Reshaping a minibinder against a MarR family regulator

The starting design was a 92-residue minibinder that laid a beta sheet against a helix of its target, a DNA-binding MarR family transcriptional regulator from Actinomycetes. All structures and binding effects described here were computed, and none was measured in a laboratory.

Target sequence: MTGSPDTRWLDEGQQRSWRGLVLGTTLLFDRLDDELRRTFDLSMTEYEILVRLSEREGRQMRMAQLADALAHSRSRVTHTVSRMEKAGLVERCTSQEDGRGVVARMTDAGWDLLVRAAPVHVRGVREHLVDLVGSDDLAAVGRVMNTVADHLVPAHPEMEIR

Starting binder: EESIMSSLSPSERIKASKILFFTNPETGKNYLIALLKVVDEGDNNRISYLAEVRDDNGEFVASYRSTDPEEVMEQLRQYGADPDEVAKVYSR

On the binder's first strand, Ser17 and Ile19 met target Trp111, with Ile19 also reaching Leu114 and Val115, while Phe21 covered Ala118 and Val122. From the second strand, Leu32 rested on target Val115 and Pro119, and Ala34 on Trp111. Third-strand Arg54 lay across Val115 and Arg116, and binder loop residues Asp56 and Asn57 hydrogen-bonded to target Arg123. Each design below was made from, and compared with, the best so far, called the parent.

Leu32→Val/Asp56→Tyr was predicted to be very damaging. The shorter valine kept target Pro119 but no longer reached Val115. Tyrosine lay against target Arg123 without the hydrogen bond that the backbone of Asp56 had made. Either loss could have contributed.

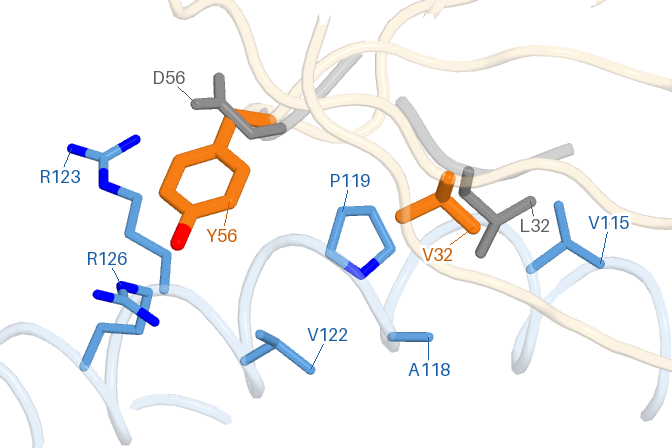
Leu32→Val/Asp56→Tyr near target Val115, Pro119 and Arg123, with old side chains gray, new ones orange and target residues blue. The close-ups each come from a single predicted structure, whose polar contacts are dashed; the text follows the consensus of the predictions, so the two can differ.

Leu32→Tyr/Asp56→Trp underperformed badly in silico. The binder could not be placed reliably, leaving no new contacts to interpret. Two bulky rings may have been too much for the space around target Pro119 and Arg123.

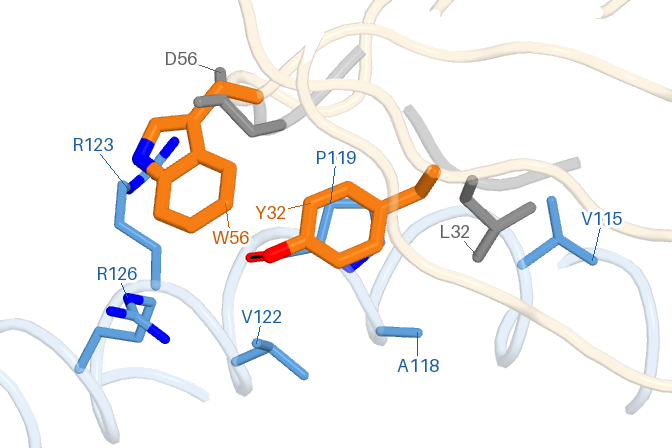
Leu32→Tyr/Asp56→Trp with target Val115, Pro119 and Arg123.

Ile14→Val/Lys15→Leu/Leu32→Ala outperformed the start in silico and became the parent. Neither new first-strand residue touched the target consistently. Alanine kept Pro119 and gave up Val115, while binder Asp56 gained side-on contact with Arg123. A smaller residue at 32 may have let the sheet settle, though its effect was not isolated.

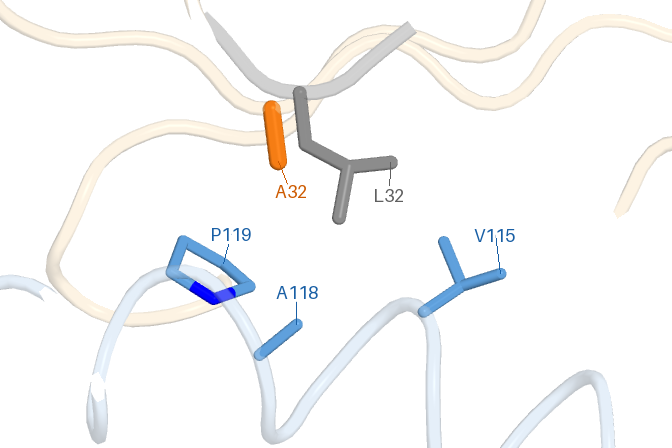
Leu32→Ala beside target Val115, Ala118 and Pro119.

Leu36→Ser/Glu52→Asp was predicted to boost binding and was carried forward. On the second strand, Ser36 traded leucine's contact with target Trp111 for a hydrogen bond to Arg59. On the third, Asp52 nestled against Val115, which glutamate had only grazed. The first strand also engaged a target loop: binder Arg13 formed a salt bridge with Glu57, and Val14 paired backbones with Gly58 and rested on Arg59. That added anchorage plausibly explained the gain.

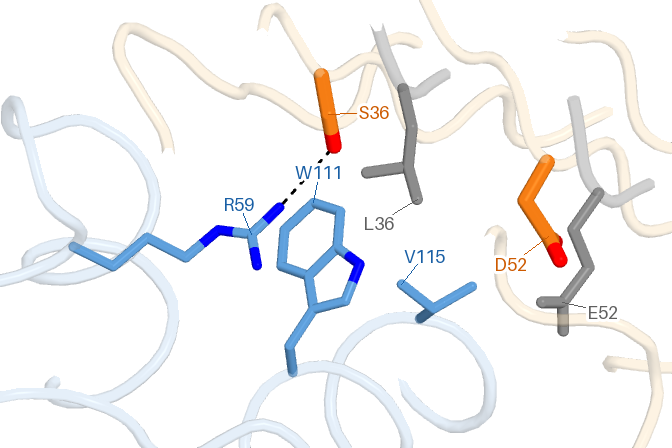
Leu36→Ser/Glu52→Asp with target Arg59, Trp111 and Val115.

Lys18→Arg/Asp52→His was predicted to be harmful. First-strand Lys18 had leaned on target Glu55, and arginine added a salt bridge there. Histidine, however, lost the hold Asp52 had on Val115. The new charge pair was evidently not enough to carry the combination.

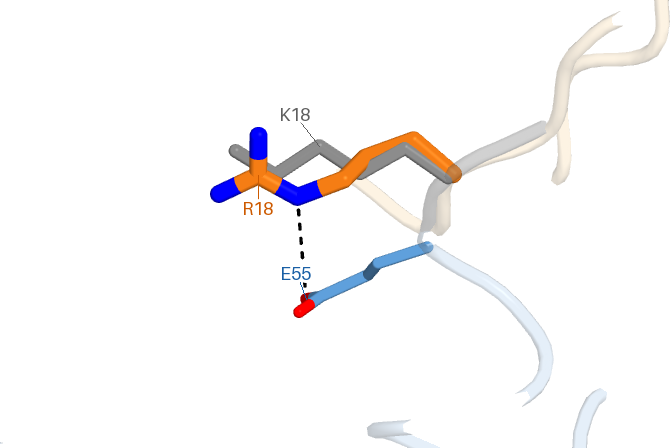
Lys18→Arg next to target Glu55.

Ser17→Asn/Lys18→Ala underperformed the parent in silico. Ser17 had hydrogen-bonded to both target Arg59 and the backbone of target Ser54, and the larger asparagine kept only the Arg59 bond. Alanine was too short to reach Glu55. A new salt bridge from binder Arg54 to target Asp112 apparently did not compensate.

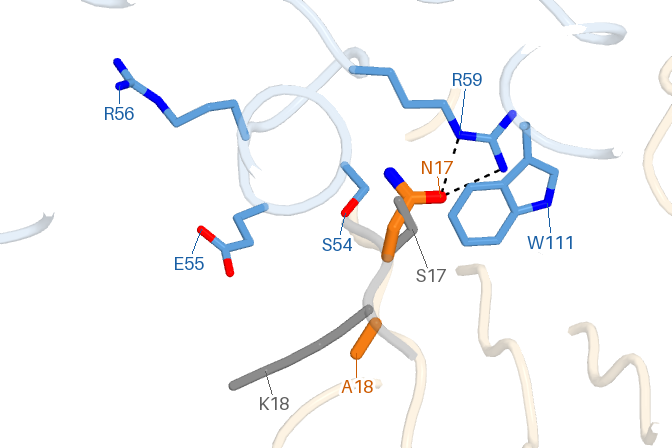
Ser17→Asn/Lys18→Ala with target Ser54, Glu55, Arg59 and Trp111.

Met5→Phe/Lys18→Arg/Ile19→Leu was predicted to diminish binding sharply. Phenylalanine brought the binder's first helix onto target Trp111, but Arg18 left Glu55. Where Ile19 had spanned Trp111, Leu114, Val115 and Ala118, leucine held only Ala118. The links to target Glu57 and Gly58 also broke and Asp52 left Val115, suggesting a loosened sheet.

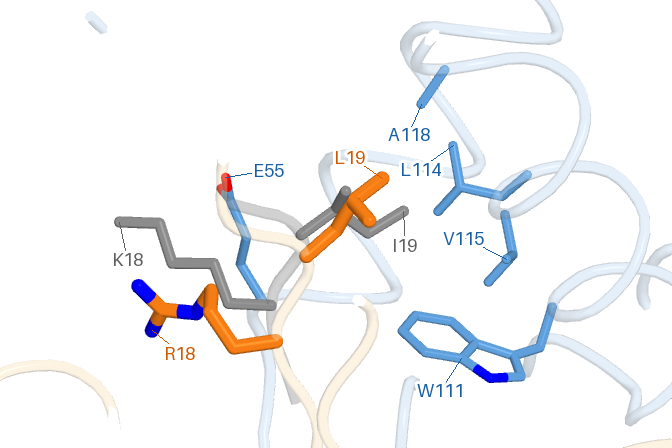
Ile19→Leu/Lys18→Arg with target Glu55, Trp111, Leu114, Val115 and Ala118.

Leu35→Met/Gly58→Arg fell far below the parent in silico. Second-strand position 35 only brushed target Trp111 with either side chain. Arginine, replacing a binder loop glycine, reached target Phe40 and Val120, but Asp52 and Asp56 lost their packing against Val115 and Arg123. Glycine permits backbone shapes that other residues resist, so the loop may have needed it.

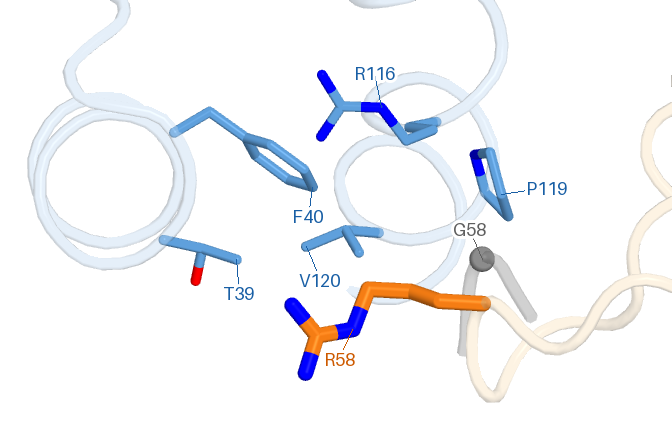
Binder Gly58→Arg near target Phe40, Arg116, Pro119 and Val120.

Val14→Ile/Lys18→Arg/Ile19→Phe was predicted to be highly damaging. Ile14 preserved valine's contacts, Arg18 formed a salt bridge with target Glu55, and Phe19 touched the same hydrophobic patch as isoleucine. Binder Ala34 and Asp52, however, both lost Val115. The larger ring may have propped the neighboring strands away from the helix.

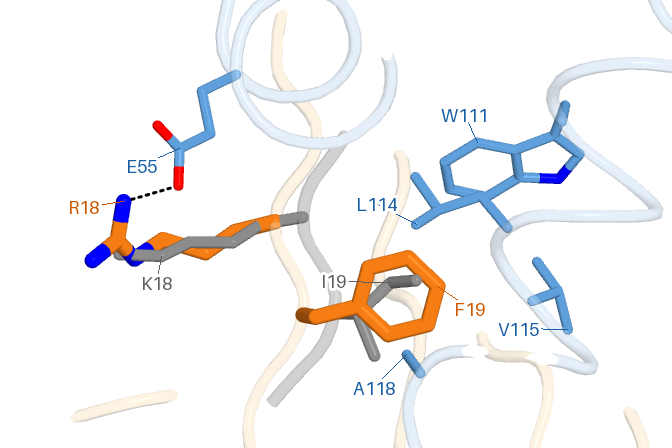
Ile19→Phe/Lys18→Arg with target Glu55, Trp111, Leu114, Val115 and Ala118.

Ser17→Val/Lys18→Val was predicted to be severely harmful, and no dependable binding arrangement emerged. Valine suits beta strands, but it has neither serine's hydroxyl for target Ser54 and Arg59 nor lysine's reach and charge for Glu55, which probably mattered here.

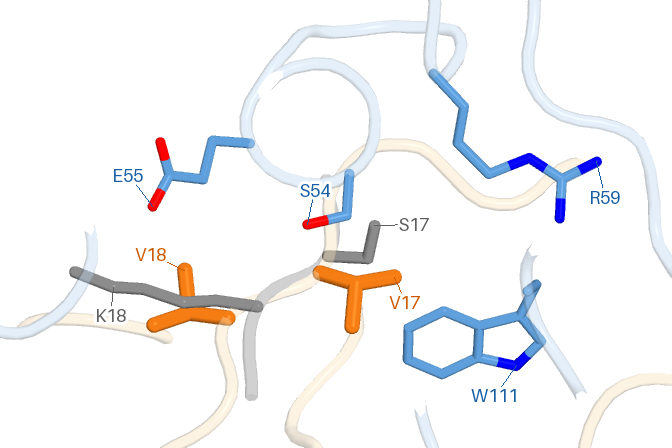
Ser17→Val/Lys18→Val with target Ser54, Glu55, Arg59 and Trp111.

Ile19→Pro/Phe21→Ile underperformed by a wide margin in silico, leaving the binder's placement uncertain. Proline lacks the backbone NH used in strand pairing and may have distorted the sheet. Isoleucine also removed the ring that had covered target Ala118 and Val122.

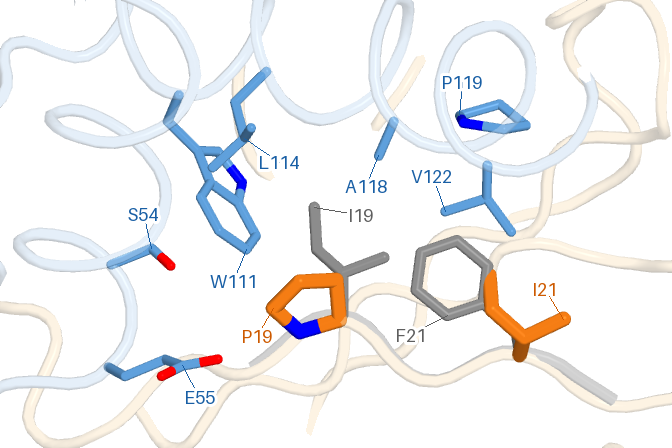
Ile19→Pro/Phe21→Ile laid onto the parent's pose, with target Trp111, Leu114, Ala118 and Val122.

Glu12→Lys/Ala32→Gly was predicted to be advantageous and became the new parent. First-strand position 12 made no lasting target contact before or after. Glycine only skimmed target Pro119, but binder Phe21 now packed against that proline. Removing the methyl group may have made room for the ring, although the charge reversal at 12 could also have helped.

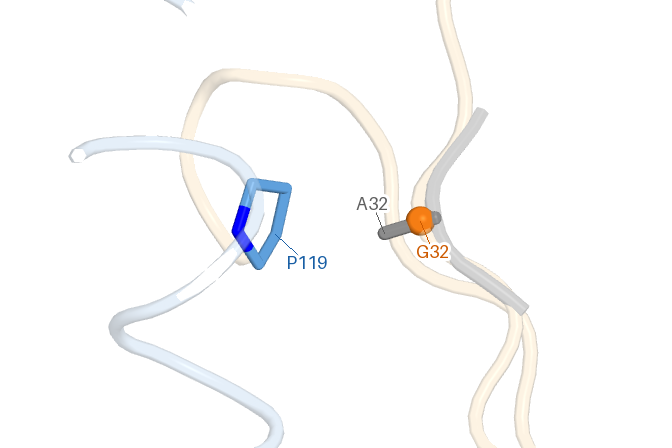
Ala32→Gly beside target Pro119.

Ile19→Tyr/Asp55→Tyr was predicted to diminish binding greatly. Tyr19 hydrogen-bonded to the backbone of target Val115 and reached Pro119, but abandoned Trp111 and Leu114, suggesting a poor fit to isoleucine's patch. In the binder's loop, position 55 stayed marginal to the interface, while Asn57 lost its bond to Arg123.

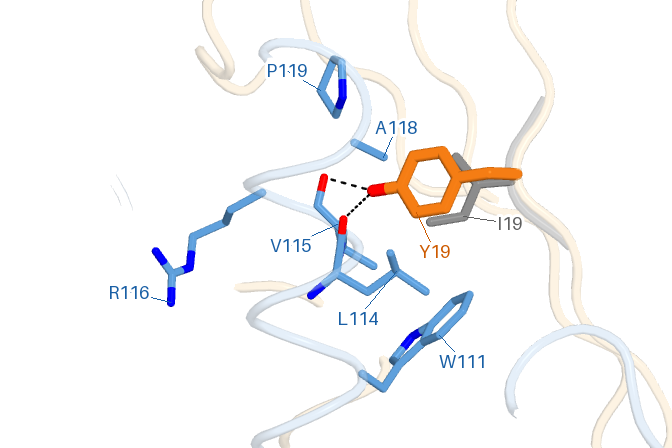
Ile19→Tyr with target Trp111, Leu114, Val115, Ala118 and Pro119.

Asn30→Asp/Asp56→Glu was predicted to be tolerated, with no clear gain, so the parent stayed. Second-strand position 30 remained clear of the target. Glu56 kept aspartate's charge, its backbone hydrogen bond and its packing against target Arg123. Binder Arg54 slipped off Arg116 at little apparent cost.

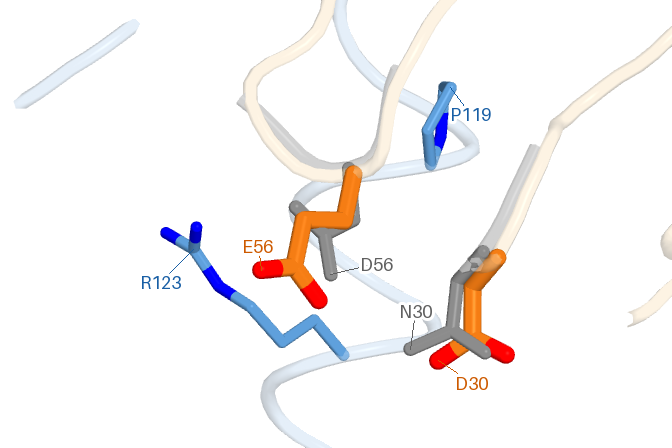
Asp56→Glu/Asn30→Asp with target Pro119 and Arg123.

Gly32→Trp/Leu35→Phe/Arg54→Leu underperformed heavily in silico. The binder shifted, with Trp32 occupying target Pro119 and Val122 while Phe21 lost Ala118 and Pro119, as though the rings competed for space. Phe35 scarcely met the target, Leu54 kept Val115 but not Arg116, and binder Lys18 left Glu55.

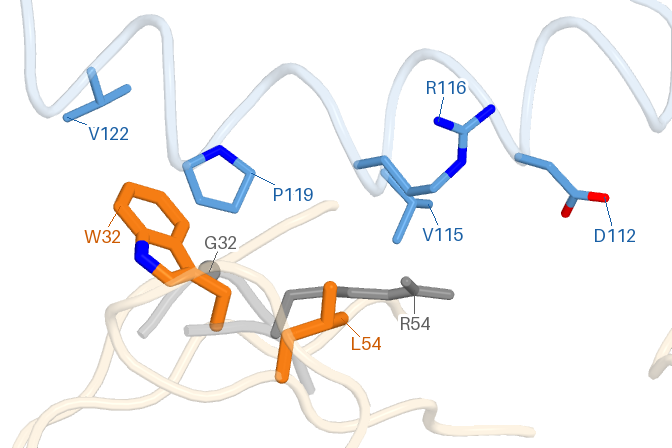
Gly32→Trp/Arg54→Leu with target Val115, Arg116, Pro119 and Val122.

Leu15→Phe/Ile19→Leu was predicted to be harmful. Phe15 gained contact with target Glu57, but Leu19 missed Trp111 and Lys18 came away from Glu55. Leucine had now failed to reach that tryptophan in two settings, suggesting that isoleucine's branching close to the backbone fitted better.

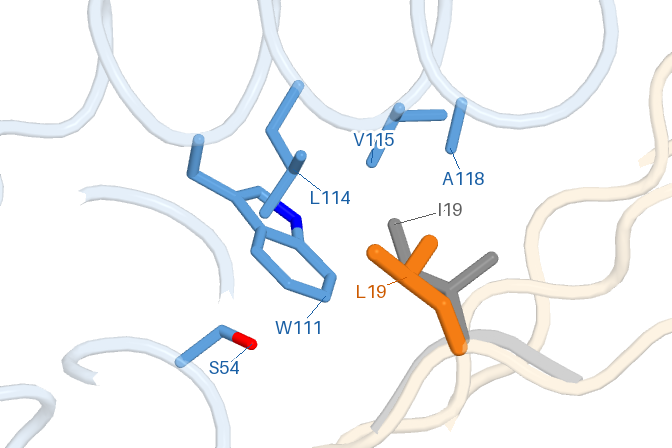
Ile19→Leu with target Trp111, Leu114, Val115 and Ala118.

Gly32→Ala/Ser36→Leu/Asp56→Glu was predicted to be strongly damaging. Ala32 reclaimed target Pro119 as Phe21 lost it. Leu36 returned to Trp111, giving up the Arg59 hydrogen bond, and the links to target Glu57 and Gly58 vanished. Glu56 also lost its backbone bond to Arg123, but since it had been tolerated earlier, the two reversions were the likelier causes.

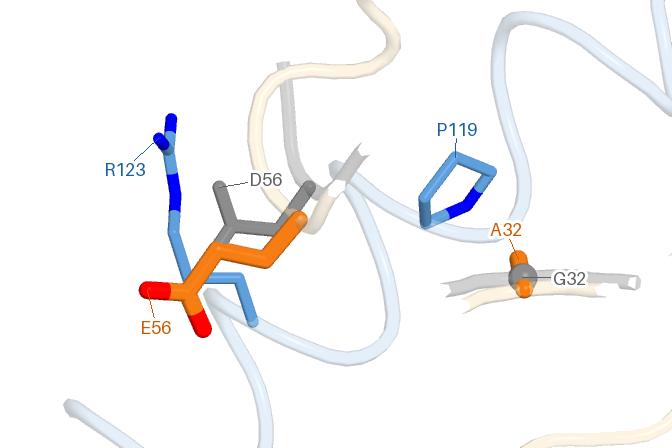
Asp56→Glu/Gly32→Ala with target Pro119 and Arg123.

Ser17→Glu/Ala34→Leu/Arg92→Ala was predicted to diminish binding drastically, and the complex had no trustworthy arrangement. Glutamate and leucine may have crowded the space that small residues had occupied beside target Trp111. Alanine also removed the side chain with which the binder's terminal Arg92 had hydrogen-bonded to the backbone of target Glu55.

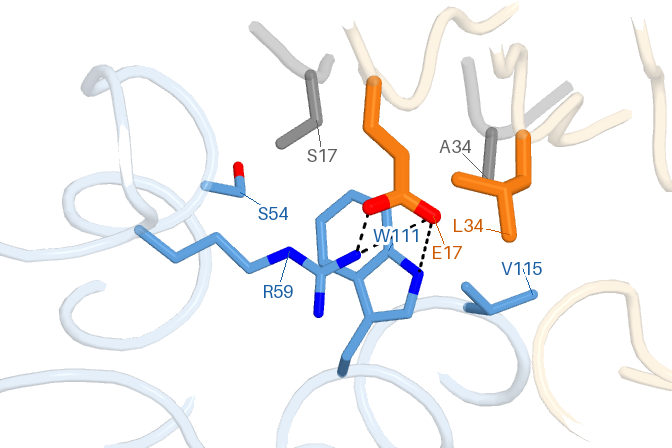
Ser17→Glu/Ala34→Leu with target Ser54, Arg59, Trp111 and Val115.

The best design overall was the one that introduced Glu12→Lys/Ala32→Gly. Relative to the start it carried Glu12→Lys/Ile14→Val/Lys15→Leu/Leu32→Gly/Leu36→Ser/Glu52→Asp. It far outperformed the start in silico, with a confidently predicted interface.

Final binder: EESIMSSLSPSKRVLASKILFFTNPETGKNYGIALSKVVDEGDNNRISYLADVRDDNGEFVASYRSTDPEEVMEQLRQYGADPDEVAKVYSR

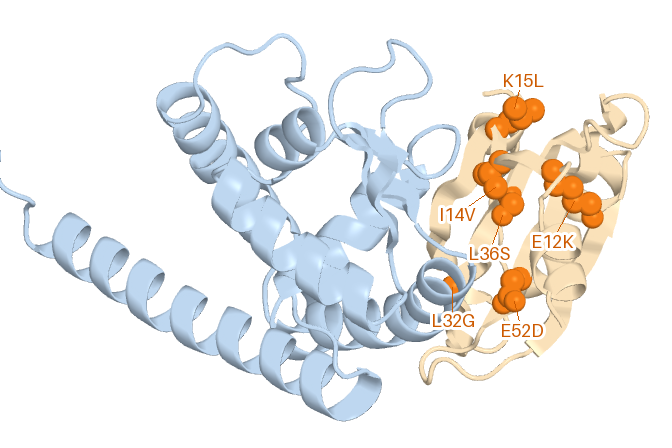
The final complex, with the target pale blue, the binder pale orange and side chains that differ from the start as orange spheres.

Against this target, the predictions favored a close-fitting hydrophobic center: binder Ile19 on target Trp111, Leu114, Val115 and Ala118, and Phe21 on Ala118, Pro119 and Val122. Around it they favored small residues, namely Gly32 beside Pro119, Ala34 over Trp111 and Val115, and Asp52 against Val115, where Arg54 also rested.

The edges called for polar partners. At one end, binder Ser17 and Ser36 hydrogen-bonded to target Arg59, Arg13 paired with Glu57, Val14 bonded through its backbone to Gly58, and Lys18 and Arg92 met Glu55. At the other, an acidic residue at binder position 56 joined Asn57 in holding target Arg123.

The predictions disfavored designs that replaced Ile19 or Ser17, put aromatic bulk at 32 or 56, or swapped the binder's Gly58 for arginine. Those substitutions always came with others, so individual blame remained uncertain. Still, a new local contact repeatedly failed to pay for those lost elsewhere, and the computed advantage went to designs that kept the sheet close to the target's helix while also gripping its loop.